Designing a helical minibinder for a HypC family chaperone

The target is a bacterial hydrogenase formation chaperone of the HypC/HybG/HupF family: MCLGVPGKIVDIYEKSSLRMGKVDFSGVTREACLEYVPDAQIGDYTVIHVGFAISLLSEEEAMASLETLREIVDLEDELGLNDPISGQTSTNQSTS

The starting binder has 64 residues: SPLMEEARRLIKAHKPIVRMARRKYGPEYARKSRRKFKKYLRDEYGPEAAEELEEEMEEEEEED

Predicted starting complex, target first:
């Protein structure tokens, strides 16, 4: 169930010869290493694991994945399966 | 140091990813990509980080 959320590659550049990219997740950008997805292009969607892009998706695949994730979250929310909904938002700051 | 702790996290995450890359793209591609990652670590995190990556990757390769 811990599926990676696809992000859109919006920039590609090199840092010390390492192929890097900025990936946009609904307005939040993250930098990621693209060396392990050599076919990556700006406009592609990717899934990132600990700062490394590990797969590429077409726009159609990414939209389907996002829609599926949205449906899963909505279903979990309706069934109360979405993590500790009751009470947890109102108490102790998360351990930090 | 916090910089070295971050570098160690990246090095740990890199291990399974480089194994995947070796299977998918071949050992030569994986070695080239690792060398680029080592240079990145040295430039962004310092020579100690690059040395640590080299030690971890030598142990894993098994090739002479």
């Amino acid at each position: 169930m811990c599926l990676g959320v696809p992000g859109k590659i919006v920039d590609i550049y090199e840092k010390s010869s390492l192929r890097m990219g900025k990936v946009d997740f609904s307005g939040v950008t993250r930098e990621a290493c693209l060396e392990y997805v050599p076919d990556a292009q700006i406009g592609d969607y990717t899934v990132i694991h600990v700062g490394f892009a590990i797969s590429l998706l077409s726009e159609e695949e990414a939209m389907a994945s996002l829609e599926t994730l949205r449906e899963i979250v909505d279903l979990e929310d309706e069934l109360g399966l979405n993590d500790p909904i009751s009470g947890q938002t109102s108490t102790n700051q998360s351990t930090s | 140091s916090p910089l070295m702790e971050e570098a160690r996290r990246l090095i740990k995450a890199h291990k399974p990813i480089v194994r995947m890359a070796r299977r998918k793209y071949g050992p030569e591609y994986a070695r080239k990509s690792r060398r680029k990652f080592k240079k990145y670590l040295r430039d962004e995190y310092g020579p100690e980080a690059a040395e640590e990556l080299e030690e971890e990757m030598e142990e894993e390769e098994e090739e002479d």

The site combines strands and loops. The target's strands supply hydrophobic L18, M20, F52 and I54, while its loops supply S16, S17, acidic E35, aromatic Y36, P38 and V50. The binder's first helix lies against target Y36, V50 and F52, and its second runs past target E35 toward S16. All structures and binding changes here are computed predictions, with no laboratory measurement behind them. Each design is made from the best so far, the incumbent, and mutations always refer to the binder.

The L10→M/I17→L/S33→A design's affinity is estimated to be far higher than that of the start. The mutated positions keep their target partners: M10 meets F52, L17 meets Y36, F52 and I54, and A33 meets Y36. Binder A13 also gains contact with target F52. A better hydrophobic fit is plausible, though no single mutation can take the credit. This becomes the incumbent.

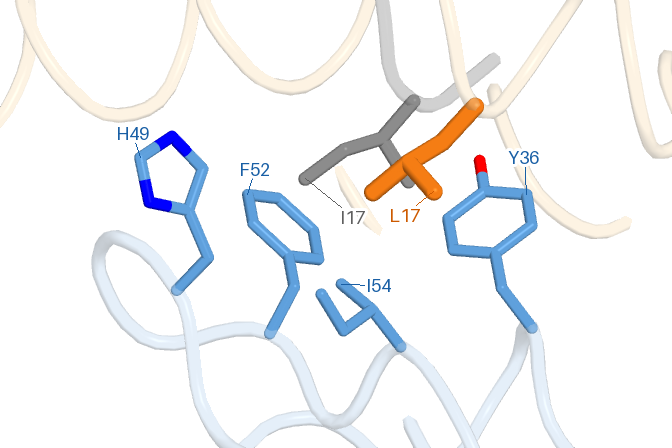
I17→L beside target Y36, H49, F52 and I54, with the old side chain gray, the new one orange and target residues blue. Each close-up shows one of several predicted models, with close polar atoms joined by dashes; the description keeps to bonds found in a majority of the models.

A13→L/K36→Q/K39→M likely makes a much looser binder than the incumbent. Previously, A13 rested on target V50 and F52, K36 formed a salt bridge with target E35, and K39 touched target S16. The mutant cannot be placed reliably, so crowding at position 13 and the lost charge pair are only possible explanations.

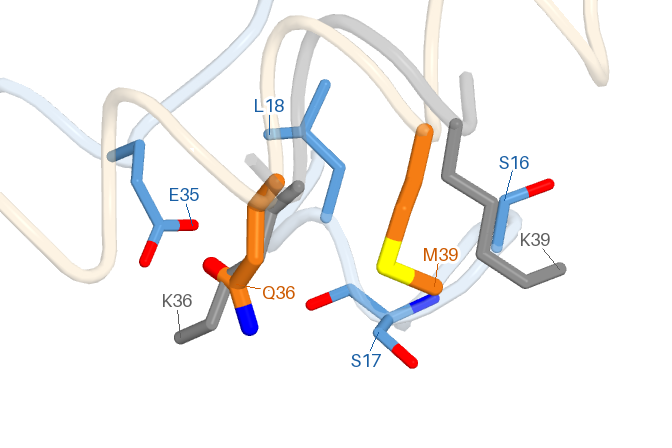
K36→Q/K39→M laid onto the earlier pose, with target S16, S17, L18 and E35.

Following K36→L alone, predicted affinity drops sharply, and again no dependable bound arrangement emerges. Lysine offers both a hydrocarbon stem to lie against target S17 and L18 and a positive tip for E35. Leucine offers only hydrocarbon, which suggests that the charge matters.

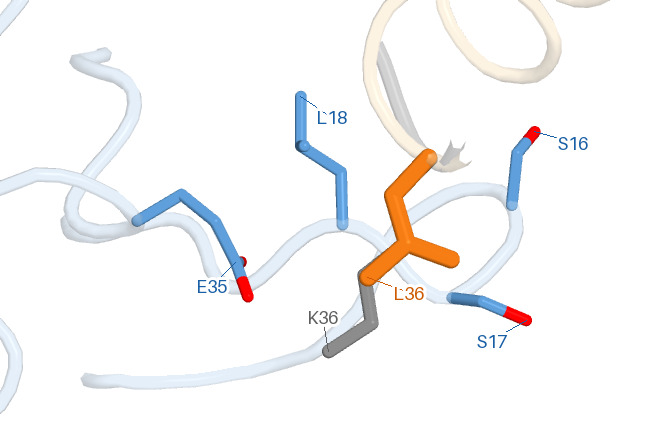
K36→L laid onto the earlier pose, with target S16, S17, L18 and E35.

If L17→V is made, binding is likely to be poorer. Valine on the first helix still touches target Y36 and F52 but loses I54. It appears too short to cover the whole hydrophobic patch, and leucine stays.

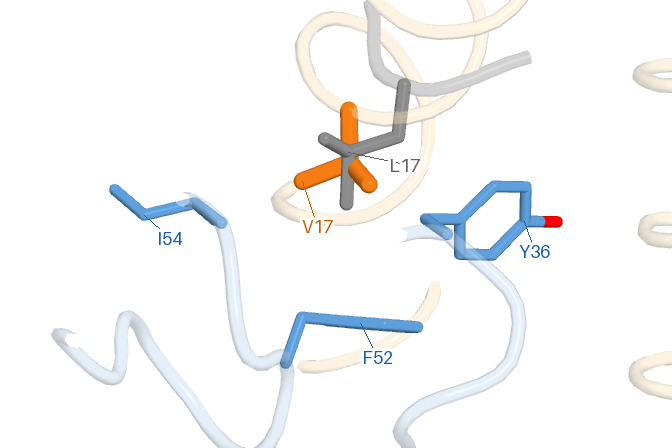
L17→V with target Y36, F52 and I54.

The R34→I design's affinity is estimated to be close to the incumbent's. Arginine on the second helix only grazes target Y36, and isoleucine finds no lasting partner, so there seems little to gain or lose. Binder A13 slips off target F52 at no evident cost. The mutation is not kept.

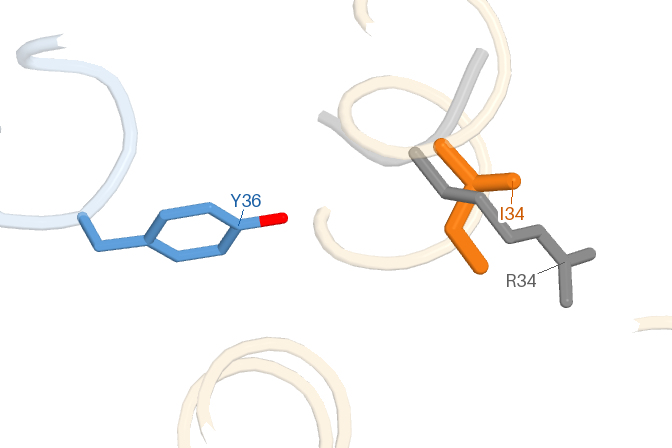
R34→I with target Y36.

V18→Y/K39→R likely makes a tighter binder. The contacts do not show why: position 18 still only brushes target Y36, and arginine lies against target S16 as lysine did. Binder D43 even loses its packing against that serine, while keeping its hydrogen bond. Both mutations carry forward.

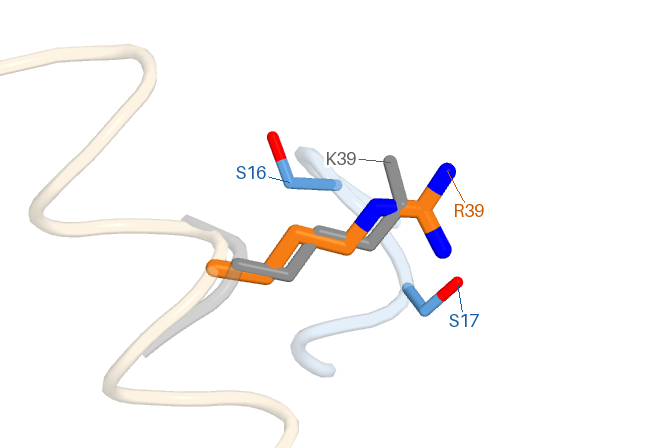
K39→R with target S16 and S17.

After Y25→E/R39→E/D43→Q, modelled affinity falls far below the new incumbent's. Position 25 gives up the packing of its ring on target P38. Positions 39 and 43 now hardly reach target S16, and the hydrogen bond from D43 is gone. Losses at either loop could be responsible.

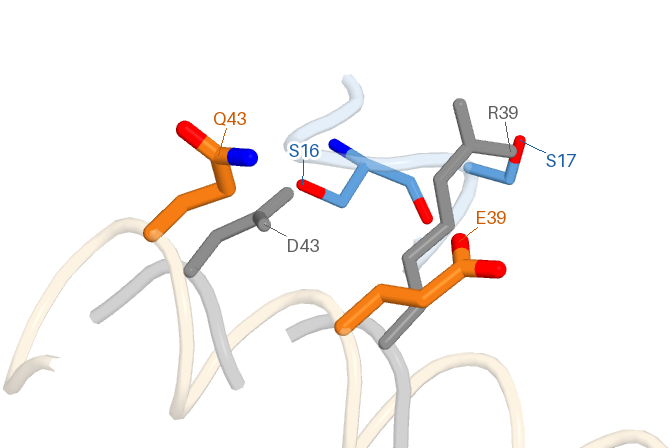
R39→E/D43→Q with target S16 and S17.

With Y29→R/K36→L/F37→V, binding is likely to be much poorer. R29 preserves the hydrogen bond to the backbone of target E35 and adds a salt bridge, but leaves target P38. L36 cannot keep lysine's salt bridge, both L36 and V37 lose target L18, and binder A13 and Y40 lose target F52 and K15, respectively. The new charge pair apparently cannot make up for all this.

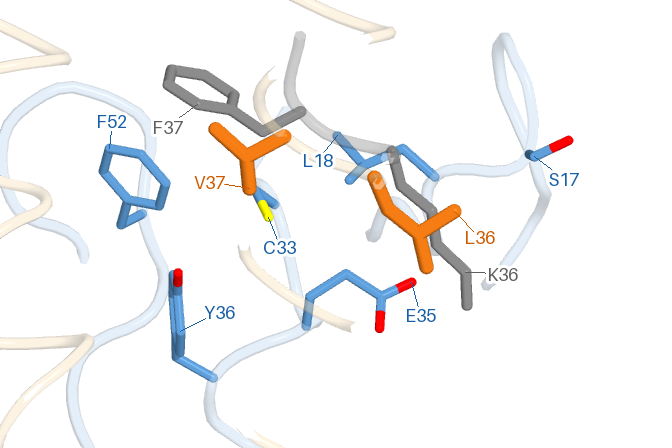
K36→L/F37→V with target S17, L18, E35, Y36 and F52.

The H14→W/K36→Y design's affinity is estimated to be far lower than the incumbent's, and its position on the target is uncertain. Histidine had hydrogen-bonded to target Y36 and nestled against F52, where tryptophan may be too bulky. However, losing lysine's bridge to target E35 could be enough by itself.

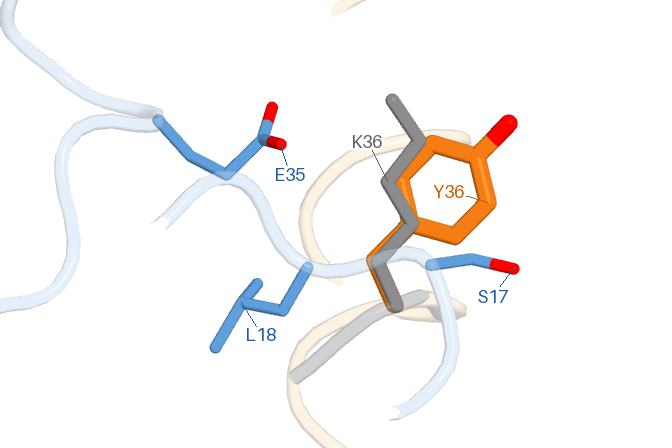
K36→Y laid onto the earlier pose, with target S17, L18 and E35.

R34→E/K36→E likely loosens binding greatly. Position 34 remains at the fringe of target Y36. Binder E36 retains the packing on target S17 and L18 but puts a negative charge beside E35. Turning attraction into repulsion is the most natural explanation.

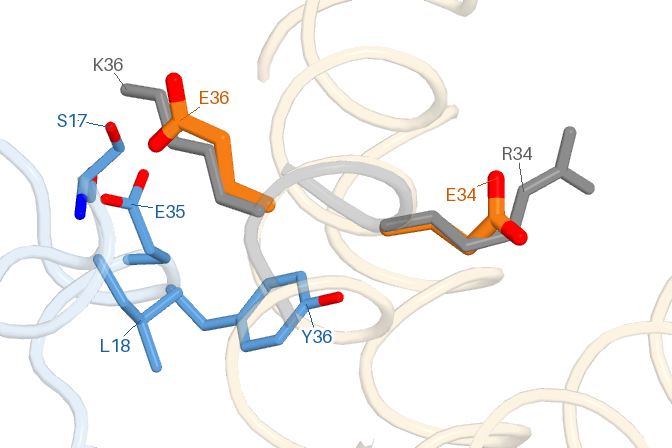
R34→E/K36→E with target S17, L18, E35 and Y36.

Following A21→I/D43→H, computed affinity decreases steeply, and no trustworthy complex is found. Alanine had sat against target Y36, where a branched side chain may not fit, and histidine may not reproduce aspartate's hydrogen bond to target S16. The two effects cannot be separated.

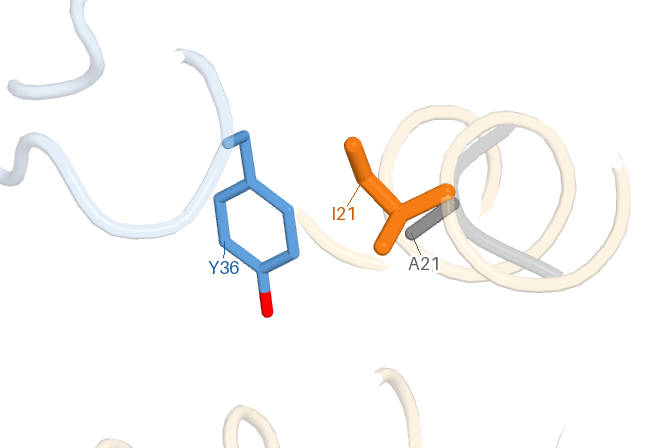
A21→I with target Y36.

If H14→E is made, binding is likely to be better. Like histidine, glutamate hydrogen-bonds to target Y36 and lies against both Y36 and F52. Its carboxylate may be a stronger acceptor for the tyrosine hydroxyl, although the unchanged partners leave that open. This design becomes the incumbent.

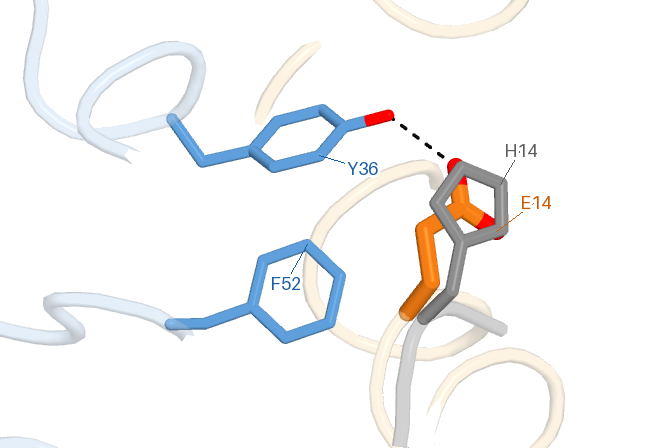
H14→E with target Y36 and F52.

The estimated affinity of E14→I/Y18→M/K36→L is far below the incumbent's, with no clear binding mode. Position 18 had little contact to lose, but the other two mutations remove the polar groups that engage target Y36 and E35. K36→L was already damaging alone, so the cost of its companions is unknown.

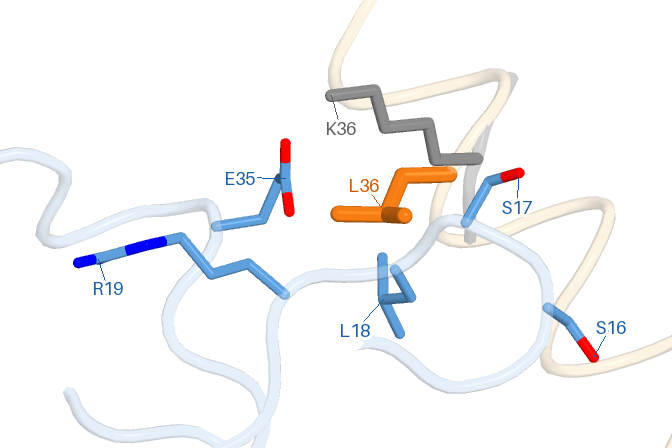
K36→L laid onto the earlier pose, with target S16, S17, L18 and E35.

M10→F/A13→V/R34→G likely gives a far looser binder, one that cannot be positioned with confidence. M10 and A13 had met target F52 and V50, respectively, and bulkier replacements may crowd that surface. Glycine could also destabilize the second helix, even at a position with little target contact.

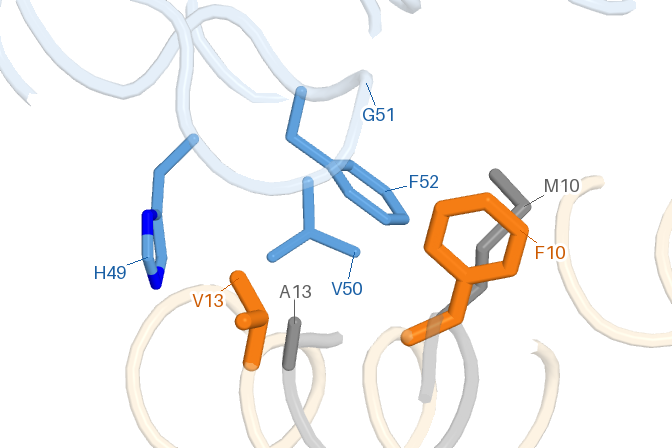
M10→F/A13→V with target H49, V50, G51 and F52.

After R39→L, predicted affinity is maintained. Arginine had leaned on target S16, whereas leucine only skims it, so close packing from this position seems dispensable. The incumbent keeps its arginine.

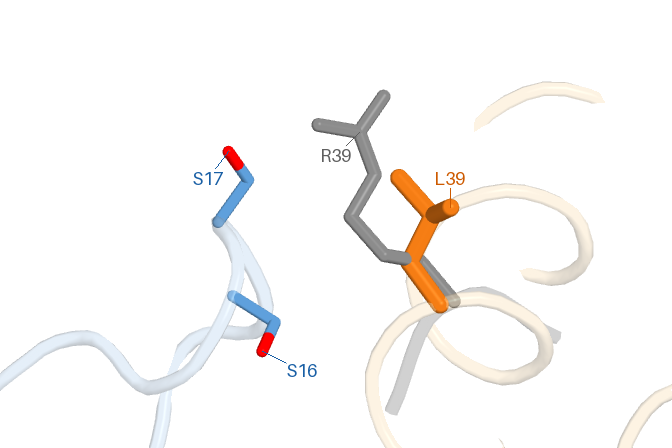
R39→L with target S16 and S17.

With R9→Q/A13→R/E14→T, binding is likely to be much poorer. Position 9 stays at the edge of target V50. R13 gains a hydrogen bond to target H49 and packing on H49 and F52, but the shorter T14 loses the hydrogen bond to target Y36 and most of its packing. That loss may outweigh the gains, or arginine itself may fit awkwardly.

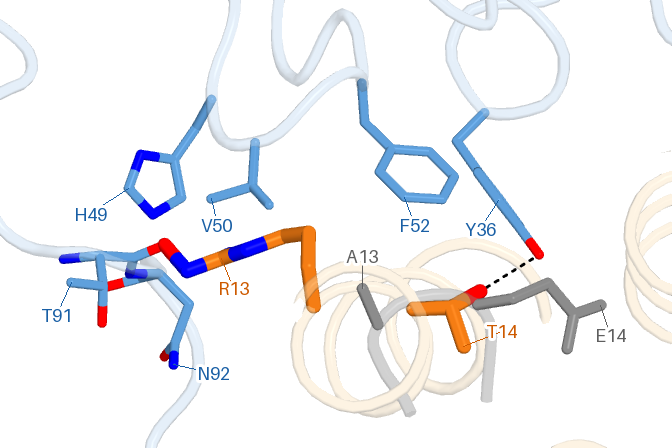
A13→R/E14→T with target Y36, H49, V50 and F52.

The best design overall, predicted to bind far better than the start, carries L10→M/H14→E/I17→L/V18→Y/S33→A/K39→R: SPLMEEARRMIKAEKPLYRMARRKYGPEYARKARRKFKRYLRDEYGPEAAEELEEEMEEEEEED

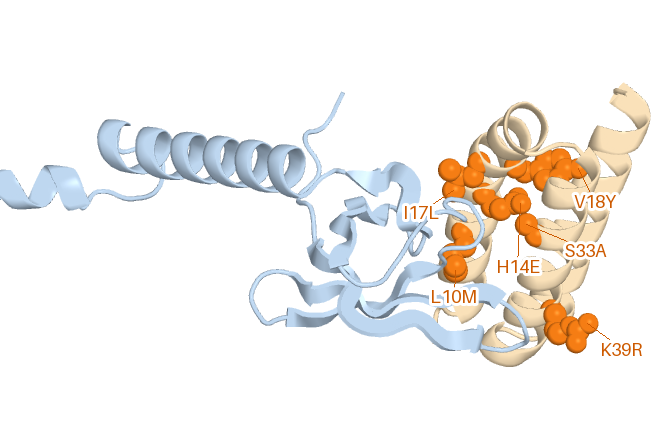
The final complex, with the target pale blue, the binder pale orange and side chains that differ from the start as orange spheres.

Against this target, the predictions favor a close hydrophobic fit around Y36, F52 and I54. The binder provides it with methionine at 10, leucine rather than the shorter valine at 17, and phenylalanine at 37, along with small alanines at 13, 21 and 33. Enlarging 13 or 21 always accompanies weaker predicted binding, though neither is changed alone. Around this core, binder Y25 and Y29 cover target P38, and binder Y40 covers target K15, L18 and M20.

They also favor specific polar partners: lysine at 36 for target E35, glutamate at 14 for target Y36 and, less certainly, aspartate at 43 for target S16. Binder positions 34 and 39 each tolerate a hydrophobic replacement. The clearest thing to avoid is a neutral or acidic residue at binder position 36, since every design with one is predicted to bind far more weakly.